The target is the ATP synthase F1 complex delta/epsilon subunit N-terminal domain-containing protein from Dependentiae bacterium.

Target sequence: MKLIISTPSSYRELSVAWLEFNAPTGNYVIQQGHAPMIMTLVPNQKLIFRLKSGKEESILIRQGMVTIGREETTAIITEQEA

Starting nanobody, numbered sequentially rather than by an antibody scheme: QVQLQESGGGLVQAGGSLRLSCAASGSIGETFASGWYRQAPGKQRELLASIFINGNTFYADSVKDRFTISRDNAKNTVYLQINSLKPEDTAVYYCNSVYFGRGGPGIKYWGQGTQVTVSS

Predicted structure:
């Protein structure tokens, strides 16, 4: 799955096996082929993703959203430290 | 509903070995990926090893020459062989499994953990 991570200071394009995040409705684990949706992220929780290599990375989210599309998934992080 | 139970932890002297087991019970299709993690006091939980549905494996650099993940599909059990143990390996060891259904989000299940304590 193509994952785009956009923060106020960075832009990353990644190939991931899955993405995990927390939204007000619960915890979500997303792989390629998931139906399109848009979710706001719960503050002060991690965005976790598993790279195609099998490595796991995480980002602490202050404020953001996830947009799941058919071609790509985008995490937009709108609030940074301070 | 899937339940995961770790076993095989305990007290071991430095240089020793343990085999950790993660037994799955319940009914939910085929596991997409299983992983072993550990968490030492005051530290974040870290991924050590994974085994994917296709048999591919991943190891964290810190453990890849000492730890081996394997799977017995007939017993619904994932193993972590942990060799040449050091006091720094002292932690609670957790397994997890990730499942995906059709068209919806996946589900991640965690075990309760098993303590590994390595004495010098």
């Amino acid at each position: 799955m193509k994952l785009i991570i956009s923060t106020p200071s960075s832009y990353r394009e990644l190939s991931v096996a899955w993405l995990e995040f927390n939204a007000p409705t619960g915890n979500y684990v997303i792989q390629q082929g998931h139906a399109p949706m848009i979710m706001t992220l719960v503050p002060n929780q991690k965005l976790i993703f598993r790279l195609k290599s099998g490595k796991e990375e995480s980002i602490l989210i202050r404020q953001g959203m996830v947009t799941i599309g058919r071609e790509e998934t985008t995490a937009i992080i709108t609030e940074q430290e301070a | 509903q899937v339940q995961l139970q770790e076993s095989g932890g305990g007290l071991v002297q430095a240089g020793g070995s343990l085999r950790l087991s993660c037994a799955a019970s319940g009914s939910i299709g085929e596991t997409f990926a299983s992983g072993w993690y550990r968490q030492a006091p005051g530290k974040q939980r870290e991924l050590l090893a994974s085994i994917f549905i296709n048999g591919n494996t991943f190891y964290a650099d810190s453990v890849k020459d000492r730890f081996t993940i394997s799977r017995d599909n007939a017993k619904n059990t994932v193993y972590l062989q942990i060799n040449s143990l050091k006091p720094e390996d002292t932690a609670v060891y957790y397994c997890n499994s990730v499942y995906f259904g059709r068209g919806g989000p996946g589900i991640k299940y965690w075990g309760q953990g098993t303590q590994v304590t390595v004495s010098s």

All structures and binding outcomes here are computer predictions, not measurements.

## Candidate 1: CDR2 aromatics and a CDR3 charge

Mutating the nanobody with Phe52→Leu + Phe58→Tyr + Ile107→Glu has a strongly negative predicted effect relative to the starting design, our first reference. Originally, binder Phe52 rests against target Trp18 and Gly54, binder Phe58 lies along target Gly54 and Lys55, and binder Ile107 has no stable partner. The mutant cannot be placed reliably on the target, so there are no new contacts to explain the loss.

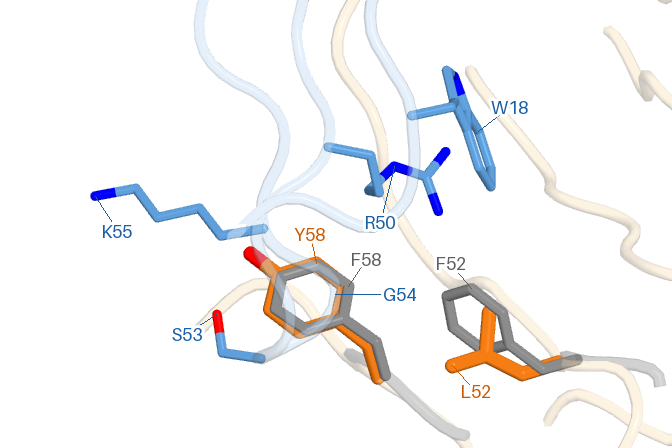
Phe52→Leu + Phe58→Tyr overlaid on the reference pose near target Trp18, Gly54 and Lys55, with old side chains gray, new ones orange and target residues blue. Only one of the repeated predictions is pictured each time, with dashes for its possible hydrogen bonds; only those that persist from model to model count as bonds in the text.

## Candidate 2: Added hydroxyls

For Phe58→Tyr + Phe100→Tyr + Gly103→Ser, the predicted effect is strongly negative, and no dependable binding mode emerges. In the reference, binder Phe100 sits against target Trp18, Val29, Ile30 and Gln31, while binder Gly103 skims the target's Gly33–Ala35 loop. A hydroxyl may be hard to accommodate on that largely nonpolar patch, though the serine could equally disturb CDR3.

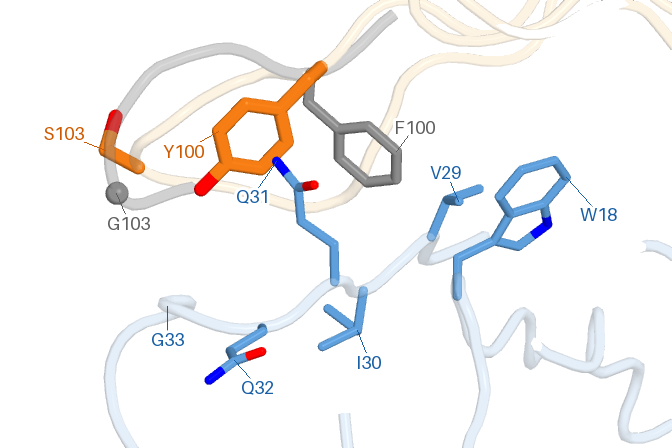
Phe100→Tyr + Gly103→Ser overlaid on the reference pose, with target Trp18 and Val29 through Gly33.

## Candidate 3: Leucine in CDR1, arginine in CDR3

Phe32→Leu + Gly104→Arg comes out strongly negative in the prediction. Beforehand, binder Phe32 leans on target Trp18 and binder Gly104 grazes target His34; afterwards, the nanobody's placement is uncertain. Losing an aromatic contact could matter, as could replacing glycine, which allows backbone turns that other residues resist.

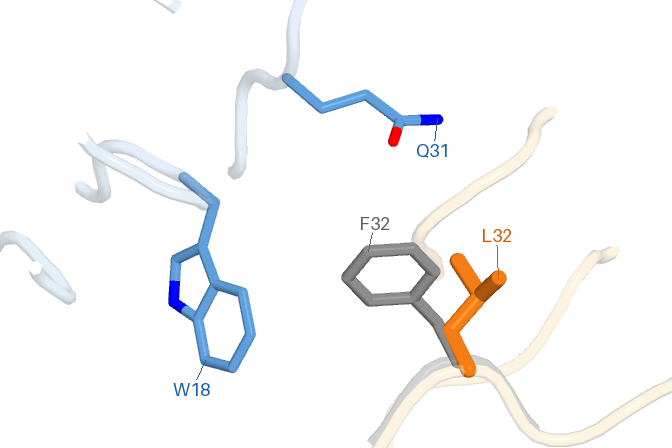
Phe32→Leu superimposed on the reference pose beside target Trp18 and Gln31.

## Candidate 4: Positions 58, 105 and 106

With Phe58→His + Pro105→Leu + Gly106→Tyr, the predicted effect is large and negative, leaving no trustworthy complex. In the reference, binder Pro105 contacts target Tyr28 and His34, and binder Gly106 forms a backbone-to-backbone hydrogen bond with target Val29. That bond brings the chains close together, so a tyrosine may not fit, although its effect is not isolated.

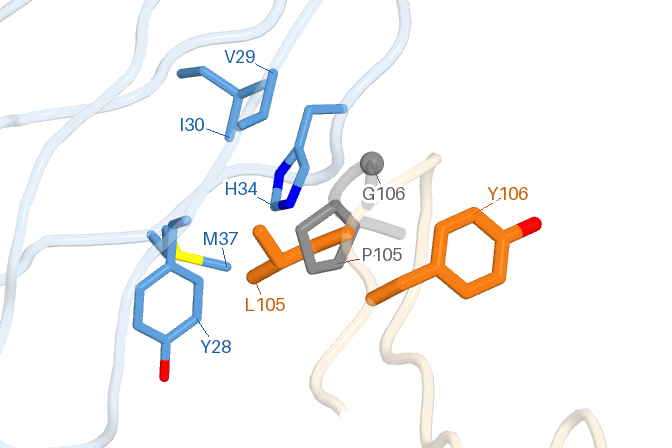
Pro105→Leu + Gly106→Tyr beside target Tyr28, Val29 and His34.

## Candidate 5: Positions 52, 53 and 105

Phe52→Leu + Ile53→Asp + Pro105→Ile has a positive predicted effect and becomes the reference. Binder Leu52 keeps the contact with target Gly54 but gives up target Trp18. Binder Asp53, like the isoleucine before it, has no steady partner, and binder Ile105 only brushes target Val29 and His34.

The gains appear nearby. Binder Gly104 now makes a main-chain hydrogen bond with target Gln31, and binder Ser50 switches its hydrogen bond from target Arg50 to the backbone of target Gly54. Removing the proline may let CDR3 pair better with the target backbone, but no single mutation can take the credit.

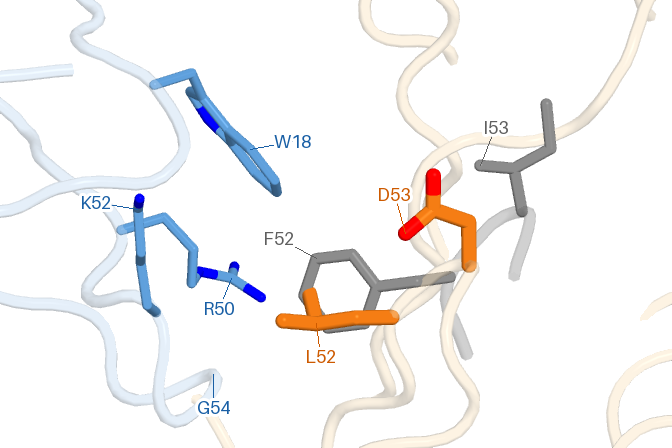
Phe52→Leu + Ile53→Asp with target Trp18, Arg50, Lys52 and Gly54.

## Candidate 6: Ring side chains in CDR1 and CDR3

Against the new reference, Phe32→His + Phe100→Tyr + Gly106→Trp gives a strongly negative predicted effect, without a reliable bound structure. Binder Phe32 and Phe100, both neighbors of target Trp18, become more polar, and the largest side chain lands where the binder backbone meets target Val29. Either poorer hydrophobic packing or crowding is plausible.

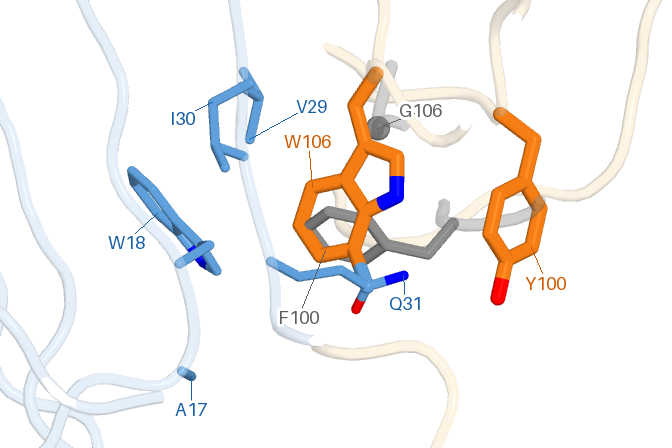
Gly106→Trp + Phe100→Tyr near target Trp18, Val29, Ile30 and Gln31.

## Candidate 7: A mutation in each CDR

The predicted effect of Phe32→Val + Ser50→Asn + Val98→Ile is sharply negative. In the reference, binder Phe32 and Val98 both touch target Trp18, and binder Ser50 bonds to the backbone of target Gly54. The mutant has no convincing placement. Even modest enlargement at binder positions 50 and 98 might crowd the interface, though the lost ring could also contribute.

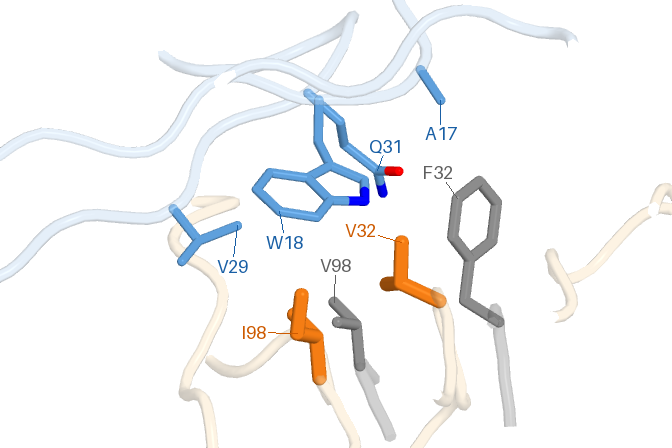
Val98→Ile + Phe32→Val around target Ala17, Trp18, Val29 and Gln31.

## Candidate 8: Tyrosine and opposite charges

Phe58→Tyr + Gly101→Arg + Ile107→Glu is predicted to have a positive effect, and all three carry forward into the reference. Binder Tyr58 lies on target Gly54 and Lys55 just as phenylalanine does, while binder positions 101 and 107 still make no lasting contact. Binder Leu52 picks up target Trp18, binder Phe32 leaves it, and binder Phe100 loses target Ile30.

These exchanges do not clearly explain the gain. Notice, though, that every mutation from candidate 1 is now present. The same substitutions fare very differently alongside binder Asp53, Arg101 and Ile105.

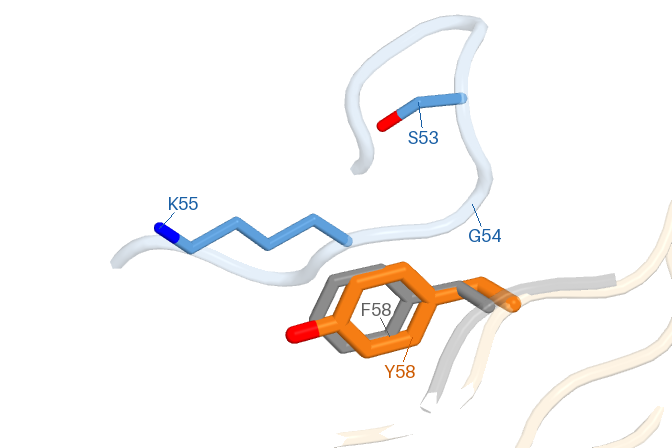
Phe58→Tyr alongside target Ser53, Gly54 and Lys55.

## Candidate 9: Larger at 33, smaller at 105

For Ala33→Leu + Ile105→Ser, the predicted effect is negative. Binder Ala33 sits against target Trp18, whereas the leucine only grazes target Ala17 and Trp18. Binder position 105 stays in light contact with target Val29 and His34. Elsewhere, binder Leu52 moves from target Trp18 to Arg50, binder Phe100 regains target Ile30, and binder Gly103 adds a backbone hydrogen bond with target His34. Looser coverage of the tryptophan may outweigh those additions, or serine may suit the loop less well.

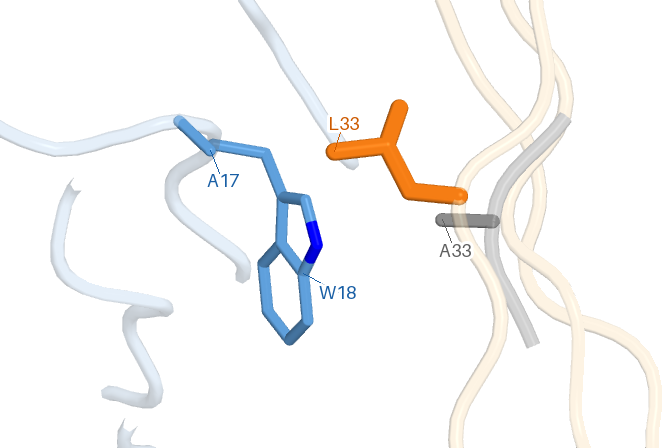
Ala33→Leu next to target Ala17 and Trp18.

## Candidate 10: Positions 52, 103 and 104

Leu52→Arg + Gly103→Val + Gly104→Glu produces a large negative predicted effect and no credible complex. In the reference, binder Leu52 touches target Trp18, Lys52 and Gly54, so arginine could bring like charges together. The other mutations may strain the turn that lets binder Gly104 bond to target Gln31.

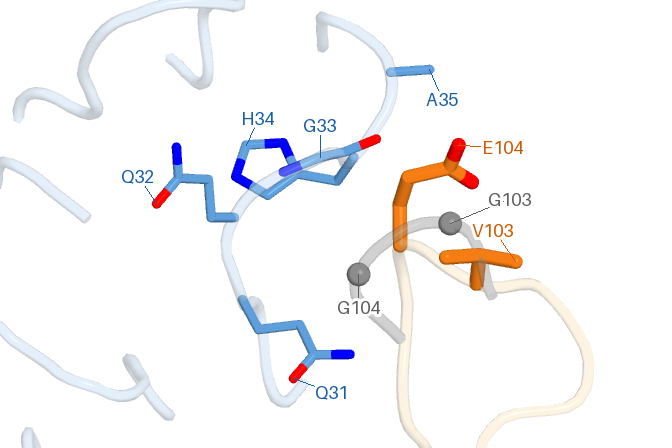
Gly104→Glu + Gly103→Val along the target loop from Gln31 to Ala35.

## Candidate 11: Positions 53, 100 and 106

The prediction for Asp53→Asn + Phe100→Leu + Gly106→Glu is strongly negative, with the binding mode unresolved. Binder Asp53 has only a glancing contact with target Gln31, making the other changes likelier causes. Leucine offers less surface than binder Phe100 to target Trp18, Val29 and Gln31, and glutamate adds bulk and charge beside the backbone bond to target Val29.

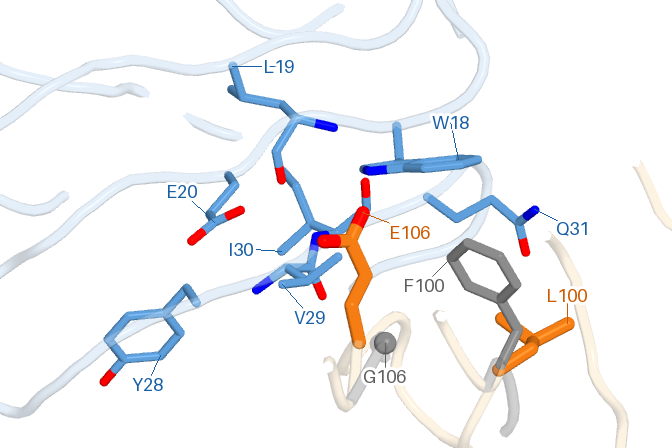
Gly106→Glu + Phe100→Leu overlaid on the reference pose near target Trp18, Glu20, Val29 and Gln31.

## Candidate 12: Leucine and aspartate in CDR3

Gly103→Leu + Gly104→Asp has a strongly negative predicted effect. Binder Asp104 rests against target Gly33 and His34 but lacks the glycine's backbone bond to target Gln31, and binder Leu103 merely brushes target His34. Binder Leu47 and Leu52 lose target Glu56 and Trp18, respectively, although binder Phe100 recovers target Ile30. The new packing appears to be a poor substitute for backbone pairing.

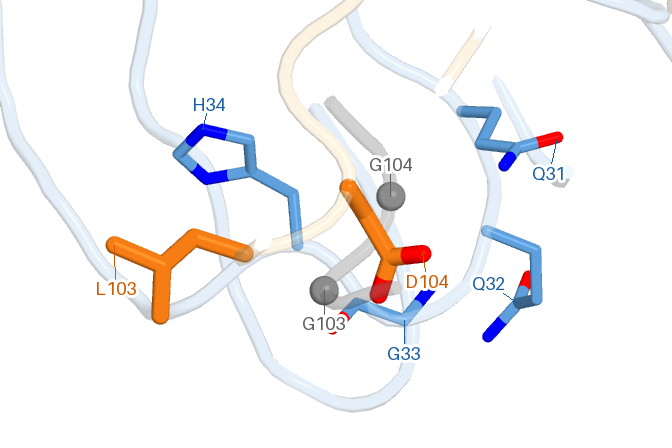
Gly104→Asp + Gly103→Leu facing target Gln31 through His34.

## Candidate 13: Positions 57, 103 and 104

With Thr57→Asn + Gly103→His + Gly104→Tyr, the predicted effect is again strongly negative. Binder Tyr104 keeps the backbone bond and adds packing along target Gln31 through His34, while binder Asn57 and His103 remain marginal, near target Ser53 and His34, respectively. Binder Phe32 returns to target Trp18, and binder Asn54 and Asn56 gain hydrogen bonds to the backbone of target Lys52. The contacts do not explain this result; losing the glycines may carry a conformational cost.

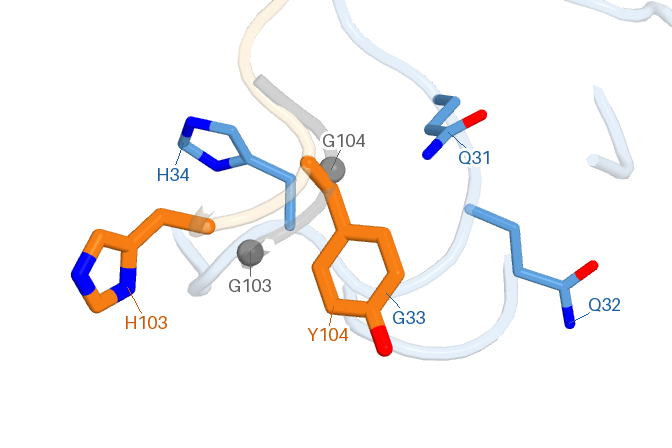
Gly104→Tyr + Gly103→His beside target Gln31, Gln32, Gly33 and His34.

## Candidate 14: Along CDR3

A large negative predicted effect follows from Gly103→Asp + Ile105→Val + Gly106→Asn, and the nanobody cannot be positioned with confidence. Trimming binder Ile105, which only skims target Val29 and His34, seems mild. The likelier trouble is replacing the glycines that approach the target's His34 loop and pair with its Val29 backbone.

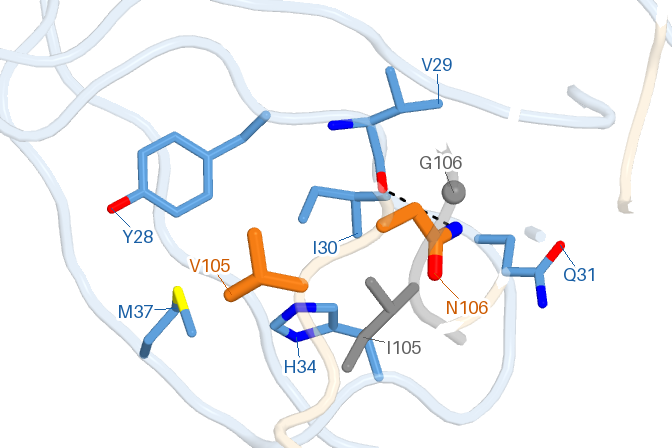
Gly106→Asn + Ile105→Val near target Tyr28, Val29 and His34.

## Candidate 15: Positions 50, 58 and 103

Ser50→Ile + Tyr58→Phe + Gly103→Arg is strongly negative in the prediction, yielding no reliable arrangement. Isoleucine cannot reproduce a serine side-chain hydrogen bond to target Gly54, and arginine replaces a glycine next to target His34. The reversion at binder position 58 is less suspect, since phenylalanine makes the same contacts in earlier references.

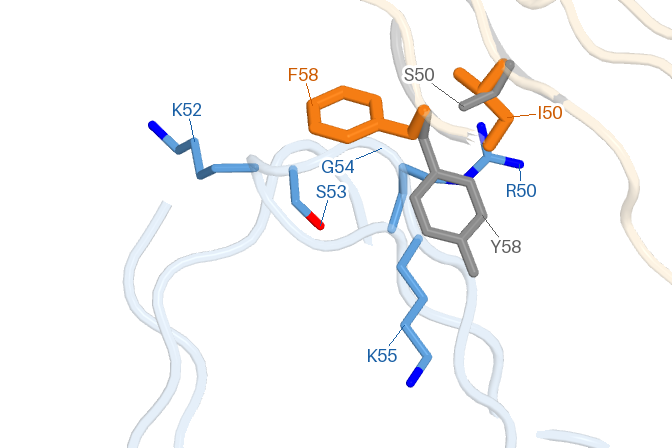
Tyr58→Phe + Ser50→Ile superimposed on the reference pose by target Arg50, Gly54 and Lys55.

## Candidate 16: Neighbors in CDR1

For Phe32→Pro + Ala33→Leu, the predicted effect is positive, and both mutations are kept. Binder Phe32 has no steady contact in the reference, and neither does the proline. Binder Leu33 takes over the alanine's packing against target Trp18, which binder Lys108 now also reaches. Binder Leu52 shifts from target Trp18 to Arg50, and binder Phe100 regains target Ile30.

The same leucine only grazes the tryptophan in candidate 9. Proline may shape CDR1 to seat it better, but the two candidates also differ at binder position 105.

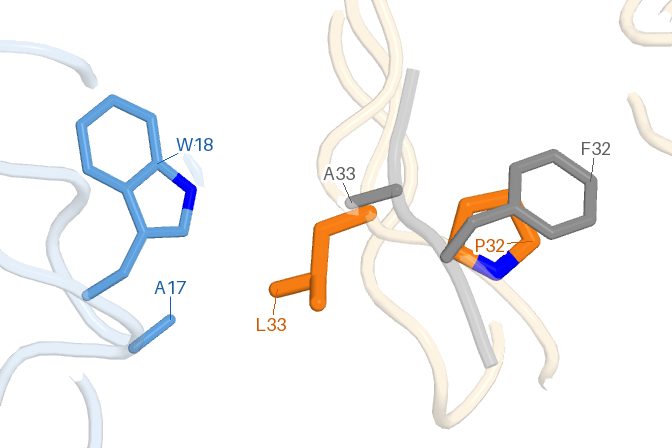
Ala33→Leu + Phe32→Pro with target Ala17 and Trp18.

## The resulting design

Candidate 16 is the best overall, with a confidently modelled interface and a strongly positive predicted effect relative to the start. It combines the mutations of candidates 5, 8 and 16.

Final sequence: QVQLQESGGGLVQAGGSLRLSCAASGSIGETPLSGWYRQAPGKQRELLASILDNGNTYYADSVKDRFTISRDNAKNTVYLQINSLKPEDTAVYYCNSVYFRRGGIGEKYWGQGTQVTVSS

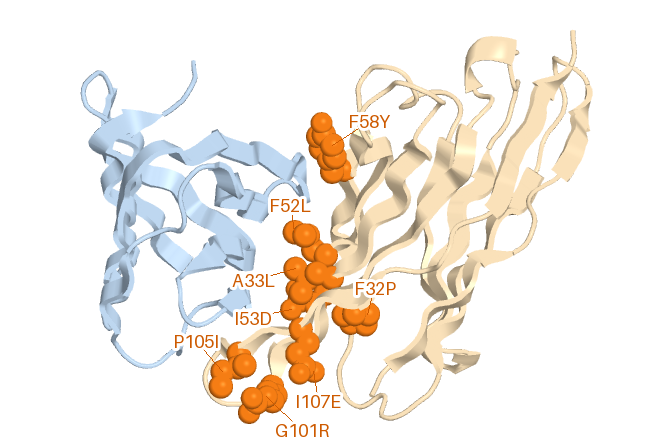
The whole final complex, with the target pale blue, the binder pale orange and side chains that differ from the start as orange spheres.

The predictions favor nonpolar packing around target Trp18, supplied by binder Leu33, Val98 and Phe100, whose ring also spans target Val29 to Gln31. Binder Lys108 suits the edge of this patch, lying against the tryptophan while forming a salt bridge with target Glu20.

Along target Arg50 to Glu56, they favor hydroxyls combined with hydrophobic support. Binder Tyr37 hydrogen-bonds to both of those residues, and the small binder Ser50 reaches the backbone of target Gly54. Binder Leu47 and Leu52 cushion target Glu56 and Arg50, respectively, and an aromatic ring at binder position 58 covers target Gly54 and Lys55.

In CDR3, they favor glycine at 103, 104 and 106, with the latter two pairing with the backbones of target Gln31 and Val29. Every candidate that replaces one of these glycines, or binder Phe100 or Ser50, has a strongly negative predicted effect, though always alongside other mutations. Those are the substitutions to avoid, even when a larger side chain offers extra contacts.